Substitutions in a minibinder against PhoB

The starting design is a helical minibinder of 83 residues. Its target is the phosphate regulon transcriptional regulatory protein PhoB from Bacteroidota, possibly a single domain of it. All structures and binding effects here, however plausible, are computed rather than measured.

Target sequence: MFISKIHSIERRLNNDKDLNNLIEIKNITINPEKFEVLNDGNPLVLPRKEFEILYELAKHPGKVYTRDELLDKVWGNDIYVGERTIDVHIRKLREKLGNDLIQTIKGIGYKINA

Starting design: SRYREEAREALEFIYHAIQLPREEGITDPEEIRRIILSDRLLRIAAEAFPAYVRELARAPLTPEERERYRRYRREYREVFGNQ

Here is the predicted structure of the unmutated complex.
Amino acid sequence: MFISKIHSIERRLNNDKDLNNLIEIKNITINPEKFEVLNDGNPLVLPRKEFEILYELAKHPGKVYTRDELLDKVWGNDIYVGERTIDVHIRKLREKLGNDLIQTIKGIGYKINA
Amino acid sequence: SRYREEAREALEFIYHAIQLPREEGITDPEEIRRIILSDRLLRIAAEAFPAYVRELARAPLTPEERERYRRYRREYREVFGNQ
């Protein structure tokens, strides 16, 4: 029960922060504590890696993330995952969230438009 | 069910991987295949795609899913079926 007790304590502290730590960008609300995305107020179920990419971009709106940065943050140092995998996941995110949220910075990477 | 969810993800993954080069102006199926096979994760998914299709054939699919996966299989065959 040790891990469960730690999560219970974190949940209480984070519930207070959830009211103040939600990321809201355009019509999207991201709750990182619950791994939850609302699109126009409606729950959107994202595969884990799509959520992780979206959340990384959303933590720093306007920051241009290179493909390598996203690979490192989401897959760690897994040398078997290539930059094309990032591009595919971005395409999947755009299909679900529309084309106006994530901007391609040609030759460099991706950012979230605030 | 874990394998079935993996199959759904892999079919979608490969479908989007095929569309990307087309949006970049690359329409030659042989070139698209080379691009996909150069990424290890994509290659693994592409090589397993037929087995994933067989798994999904045993699944209870909605009509929307059935049409979607029919489209995914058609796109896969255009790129990988002429080898």

The binder's first helix lies along a target helix rich in basic residues. Binder F13 rests on target T85, V88 and H89, and binder L20 on target D87, V88 and R91. Binder H16, Q19 and E23 also gather around R91, while binder E12 touches target K92. Target R84 is surrounded by binder E24, I35, D39 and L42, and R40, on the binder's third helix, meets Y80 in a target loop. Each design is made from the parent sequence, meaning the best one so far.

The binder bearing H16D/Q19L is predicted to stick to the target far worse than the starting design. In the parent, H16 hydrogen-bonds to target R91 and E95, and Q19 lies against R91. The variant has no reliable pose. An aspartate near E95 may be repelled, but its effect cannot be separated from that of the leucine.

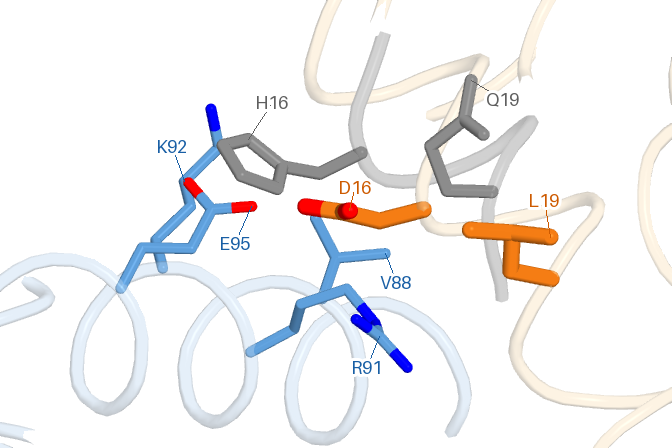
H16D/Q19L beside target V88, R91, K92 and E95, with old side chains in gray, new ones in orange and target residues in blue. Throughout, dashed lines are the polar contacts of just the one model drawn; the text counts only contacts that most of the models share.

The binder is altered by E23A, and its predicted grip loosens sharply. E23, on the first helix, lies against target R91 and forms a salt bridge with it. Alanine has neither the charge nor the reach for this, which probably explains why the variant cannot be placed with confidence.

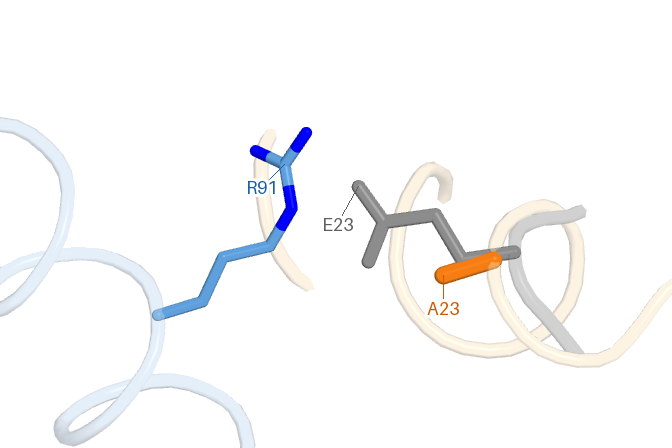
E23A near target R91, with the variant laid onto the parent's pose.

For Q19D, the predicted change in binding is a decrease. Q19 rests against target R91, and the aspartate variant has no dependable pose. An acid beside an arginine might seem attractive, but aspartate is shorter than glutamine, less comfortable in a helix, and only a turn from binder E23, which may repel it.

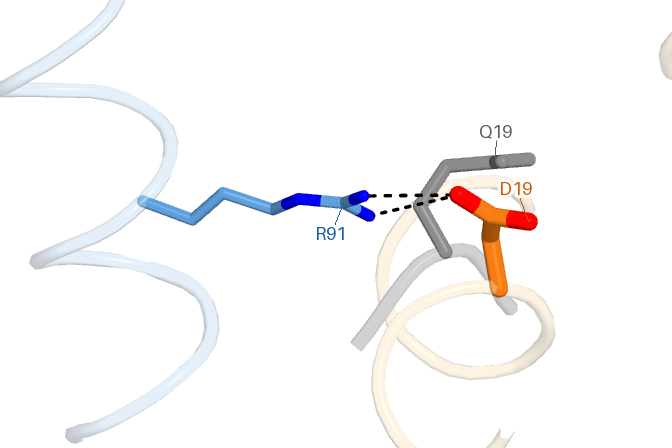
Q19D beside target R91.

In the model, H16S renders the binder stickier toward the target. Serine keeps the hydrogen bond to target R91 and the contact with K92, while giving up histidine's bond to E95. Nearby, binder A17 now reaches target V88 and binder L20 reaches target R84, suggesting that the smaller side chain lets the first helix settle closer. H16S joins the parent sequence.

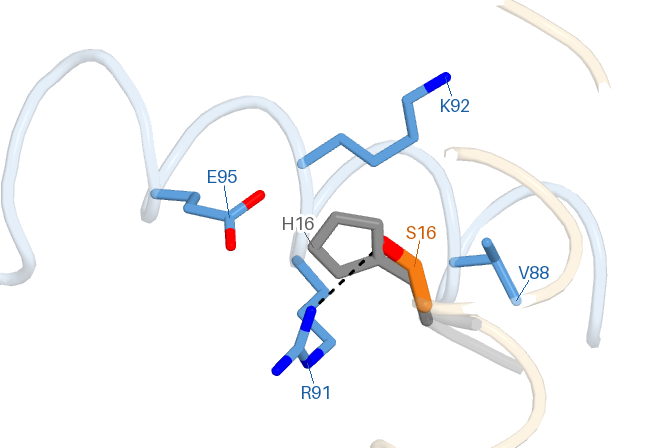
H16S among target V88, R91, K92 and E95.

With this new parent as the baseline, R40N raises predicted affinity. Both side chains lie against target Y80, so the contacts do not explain the gain. Asparagine may hold the loop at a lower cost in flexibility, or it may help to remove a positive charge near a basic surface. R40N is carried forward with H16S.

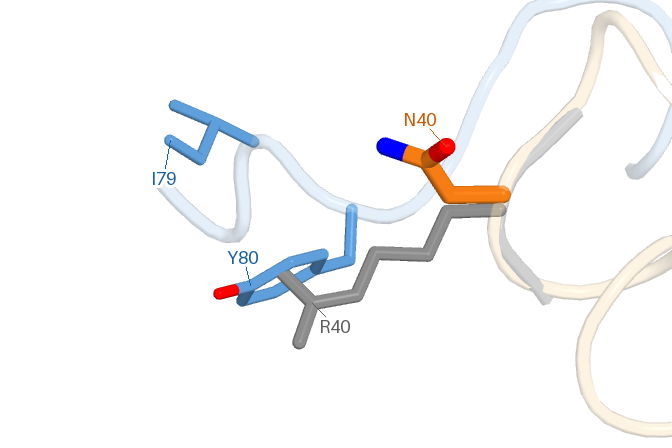
R40N beside target I79 and Y80.

D39E is flagged as probably looser than the parent in the prediction. From the loop before the third helix, D39 hydrogen-bonds to the backbone of target G82, R84 and T85 and to the T85 side chain. This is a natural place for a carboxylate, since backbone amides are exposed at the start of a helix. Glutamate makes similar bonds, with target E83 replacing G82, while binder F13 gains a contact with T85 and binder L42 loses one with V88. The extra length may shift how the binder sits.

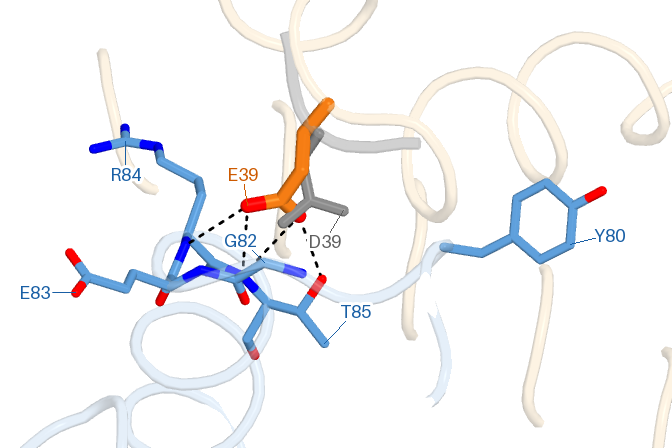
D39E with target Y80, G82, E83, R84 and T85.

The design carrying N40H is expected to hold the target less well than the parent. Asparagine rests on target Y80, whereas histidine finds no lasting partner. Since arginine also does less well here, the compact amide seems the best fit of the three beside this loop.

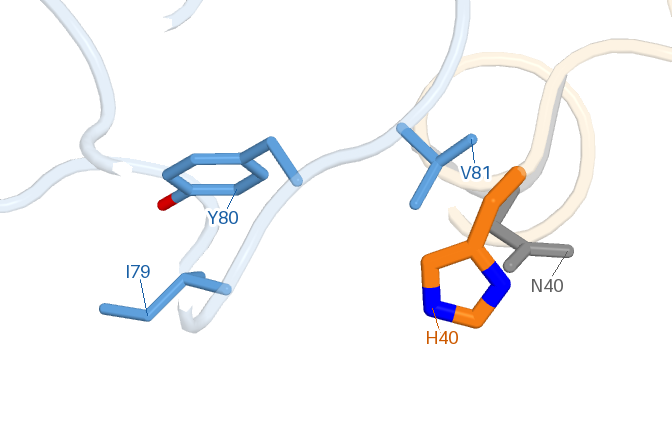
N40H near target I79, Y80 and V81.

The next design introduces E12D/L42I, and the modelled grip tightens. On the first helix, E12 has no stable target contact in the current parent, and D12 only grazes target K92. On the third, isoleucine keeps leucine's contact with target R84 but drops the one with V88. These small changes do not account for the gain, and neither substitution can be credited alone. Both join H16S and R40N in the parent sequence.

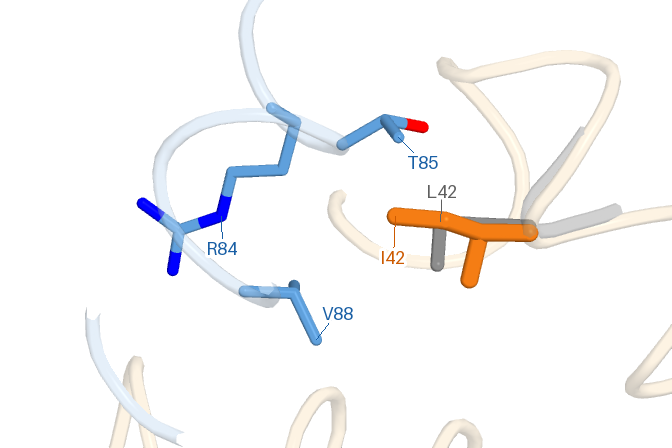
L42I beside target R84, T85 and V88.

The computed effect of L20I/P21N is a large drop in binding. Isoleucine touches the same target residues as leucine, N21 hydrogen-bonds to target R84 where proline hardly reached it, and binder D12 gains a salt bridge to target K92. However, binder S16 loses its hold on target R91 and K92, and binder F13 leaves target H89. The pair may reshape the first helix at a cost that the new polar bonds do not repay.

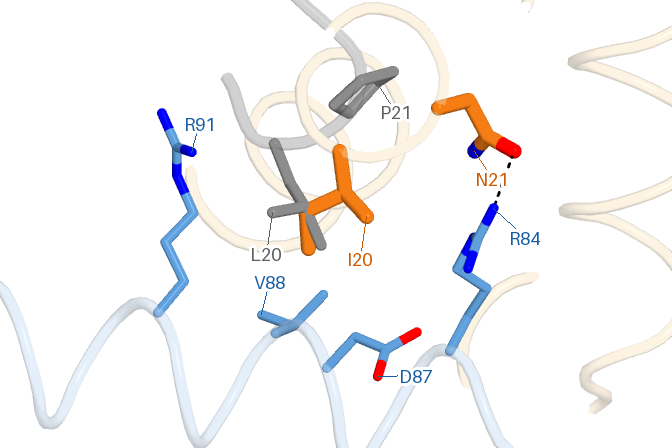
L20I/P21N with target R84, D87, V88 and R91.

F13Y/A17K makes the binder far less sticky in the prediction. In the parent, F13 and A17 both lie on target V88, and F13 also touches T85 and H89. No trustworthy pose emerges for the variant. A hydroxyl and a long, charged side chain could each disturb this close, largely nonpolar contact, and either or both may be responsible.

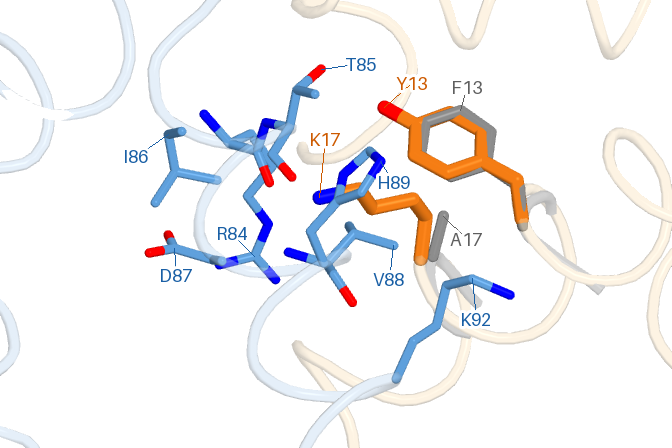
F13Y/A17K laid onto the parent's pose, near target R84, T85, V88 and H89.

Relative to the parent sequence, L41E lowers predicted affinity. L41, on the third helix, leans on target V81 and makes a backbone-to-backbone hydrogen bond with target Y80. Glutamate still touches V81 but loses that bond, and a new contact between binder E9 and target P47 does not compensate. The leucine side chain may position its own backbone against the loop.

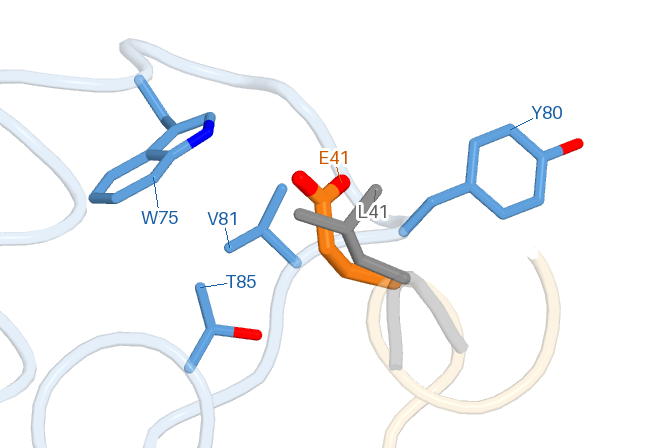
L41E among target W75, Y80, V81 and T85.

The prediction marks S16H/Q19R as probably looser than the parent. Histidine regains its hydrogen bond to target E95, and binder D12 pairs with target K92. However, the A17 and L20 contacts that arrived with serine disappear, consistent with a bulkier residue holding the helix away. R19 also puts a positive charge beside target R91, and binder E23 no longer lies snugly against that arginine. Both substitutions may contribute.

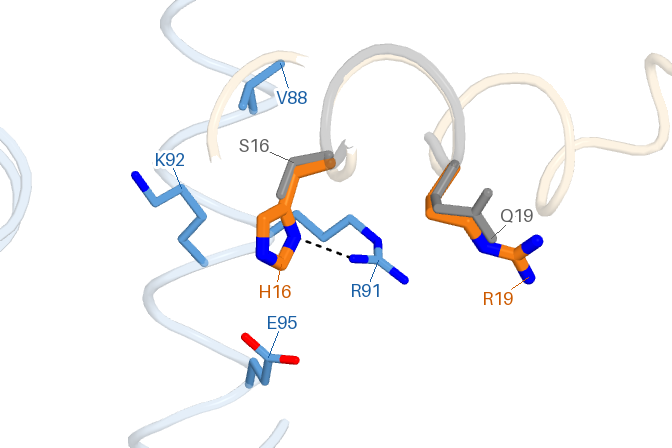
S16H/Q19R near target V88, R91, K92 and E95, with the old binder laid onto the new pose.

With E24M, the binder is predicted to stick far worse than the parent. E24, on the first helix, forms a salt bridge with target R84, and the methionine variant cannot be reliably placed. Methionine is long enough to reach but carries no charge, so the ion pair appears to be what matters.

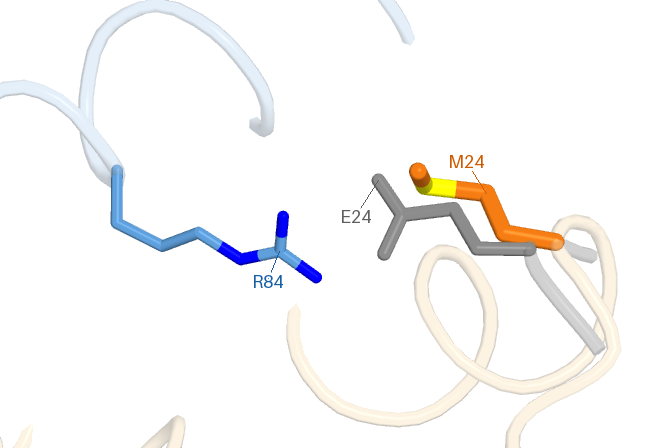
E24M beside target R84, with the variant laid onto the parent's pose.

The binder takes the substitution L41I, and its computed grip weakens. Like glutamate, isoleucine stays on target V81 but loses the backbone hydrogen bond to Y80. Being hydrophobic is apparently not enough, and both results point to leucine's particular shape as the support for that bond.

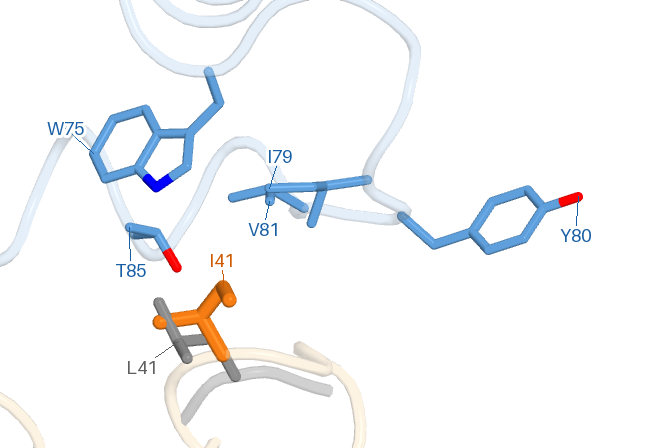
L41I among target W75, I79, Y80, V81 and T85.

For I35V, predicted binding is about unchanged. Valine preserves the contact from the second helix to target R84, although binder A17 slips off target V88. The position seems to tolerate a slightly smaller branched side chain. With no clear gain, the parent keeps I35.

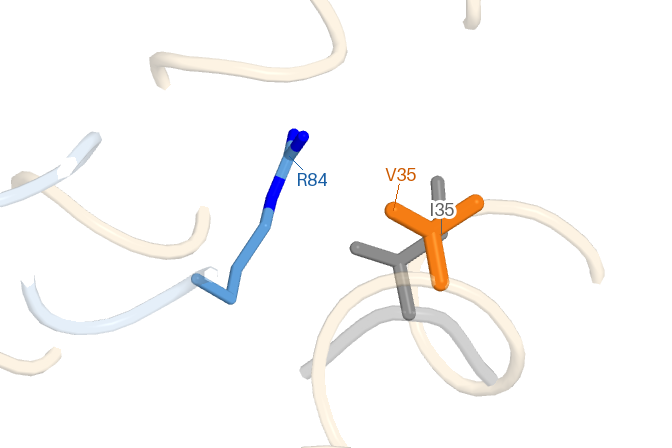
I35V beside target R84.

As modelled, L20W leaves the binder much less sticky. Leucine spans target R84, D87, V88 and R91, while tryptophan touches only R84 and D87. Target R84 also loses its salt bridge with binder E24 and its contact with binder I35. The large ring probably does not fit the space between the two arginines and disrupts its neighbours.

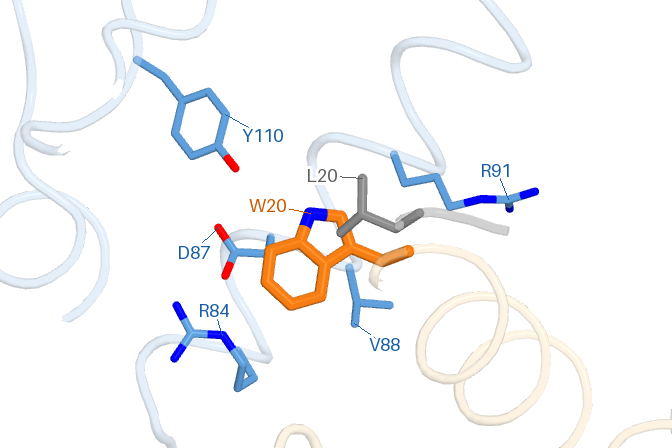
L20W with target R84, D87, V88, R91 and Y110.

Against the parent baseline, D12Q greatly lowers predicted affinity. Glutamine makes fuller contact with target K92 than aspartate does, yet binder A17 leaves target V88, and binder L20 and D39 no longer rest against target R84. A negative charge near K92, which both aspartate and the original glutamate supply, may help orient the binder even without a persistent salt bridge.

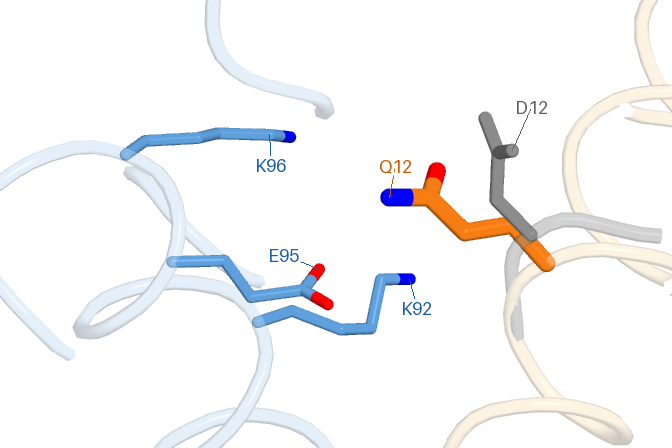
D12Q near target K92, E95 and K96.

S16D/L20Q is flagged as likely to be far looser than the parent in the model. It replaces both the serine that hydrogen-bonds to target R91 and the leucine that covers target V88, and no convincing pose results. Aspartate may again be repelled by target E95, and glutamine is a polar substitute for a nonpolar contact. Neither is tested alone, so their shares are unknown.

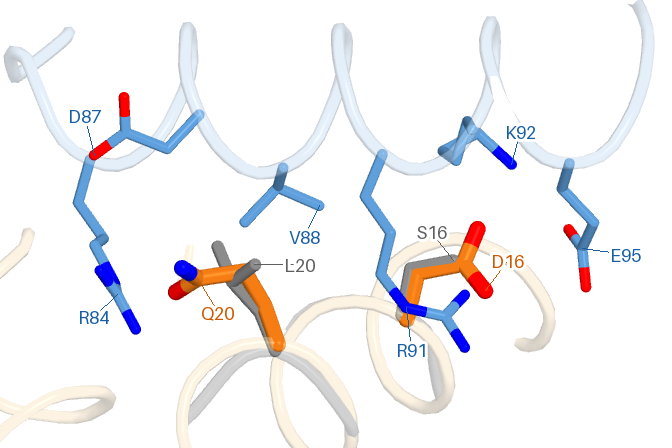
S16D/L20Q laid onto the parent's pose, with target R84, D87, V88, R91, K92 and E95.

The binder bearing F13K is expected to hold the target far less well than the parent. The phenyl ring covers target T85, V88 and H89, and with lysine the binder's placement becomes uncertain. The likely cost is the loss of a broad nonpolar face, perhaps compounded by a positive charge near target K92.

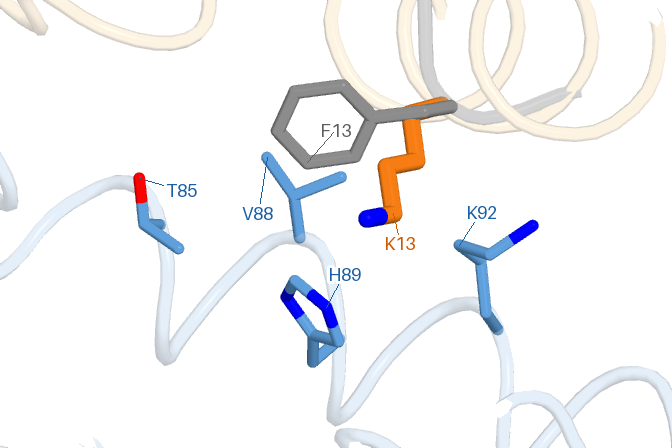
F13K laid onto the parent's pose, near target T85, V88, H89 and K92.

The best design overall is E12D/H16S/R40N/L42I. It is predicted to bind far better than the starting design, and its interface is modelled with confidence.

Final design: SRYREEAREALDFIYSAIQLPREEGITDPEEIRRIILSDNLIRIAAEAFPAYVRELARAPLTPEERERYRRYRREYREVFGNQ

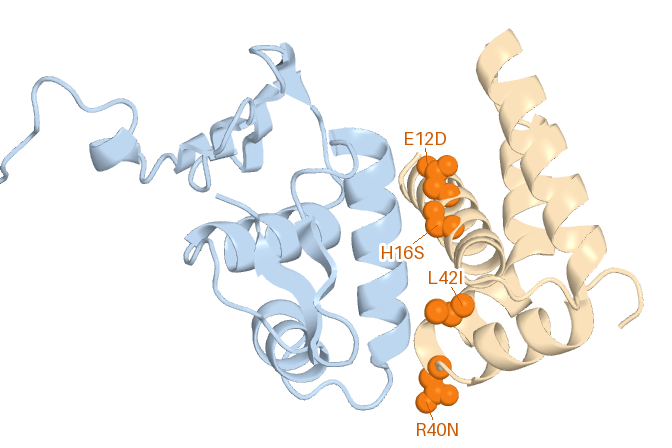
The whole final complex, with the target in pale blue, the binder in pale orange and the side chains that differ from the start as orange spheres.

The predictions favor a binder that covers target V88 with nonpolar side chains and meets the flanking arginines with acids. Binder F13 and L20, helped by A17, form the nonpolar centre. Binder E23 pairs with target R91 and binder E24 with target R84, and removing either charge is very costly. Along the same helix, the models prefer a small serine at position 16, glutamine at 19 and an acid at 12.

At the target loop and the start of the helix that follows it, the predictions favor exact length and shape: binder D39 for the exposed backbone, N40 against target Y80, and L41 against target V81 with its backbone bonded to Y80. Isoleucine or valine serves at binder position 35, while I42 is supported only in combination with D12.

The changes to avoid, on these predictions, are lysine in place of the ring at binder position 13, a bulky residue at 16 or 20, and neutral replacements for the acids at 12, 23 and 24. Even conservative swaps at 39 and 41 lower predicted binding, and a new hydrogen bond or salt bridge is no sign of improvement when the surrounding contacts are lost.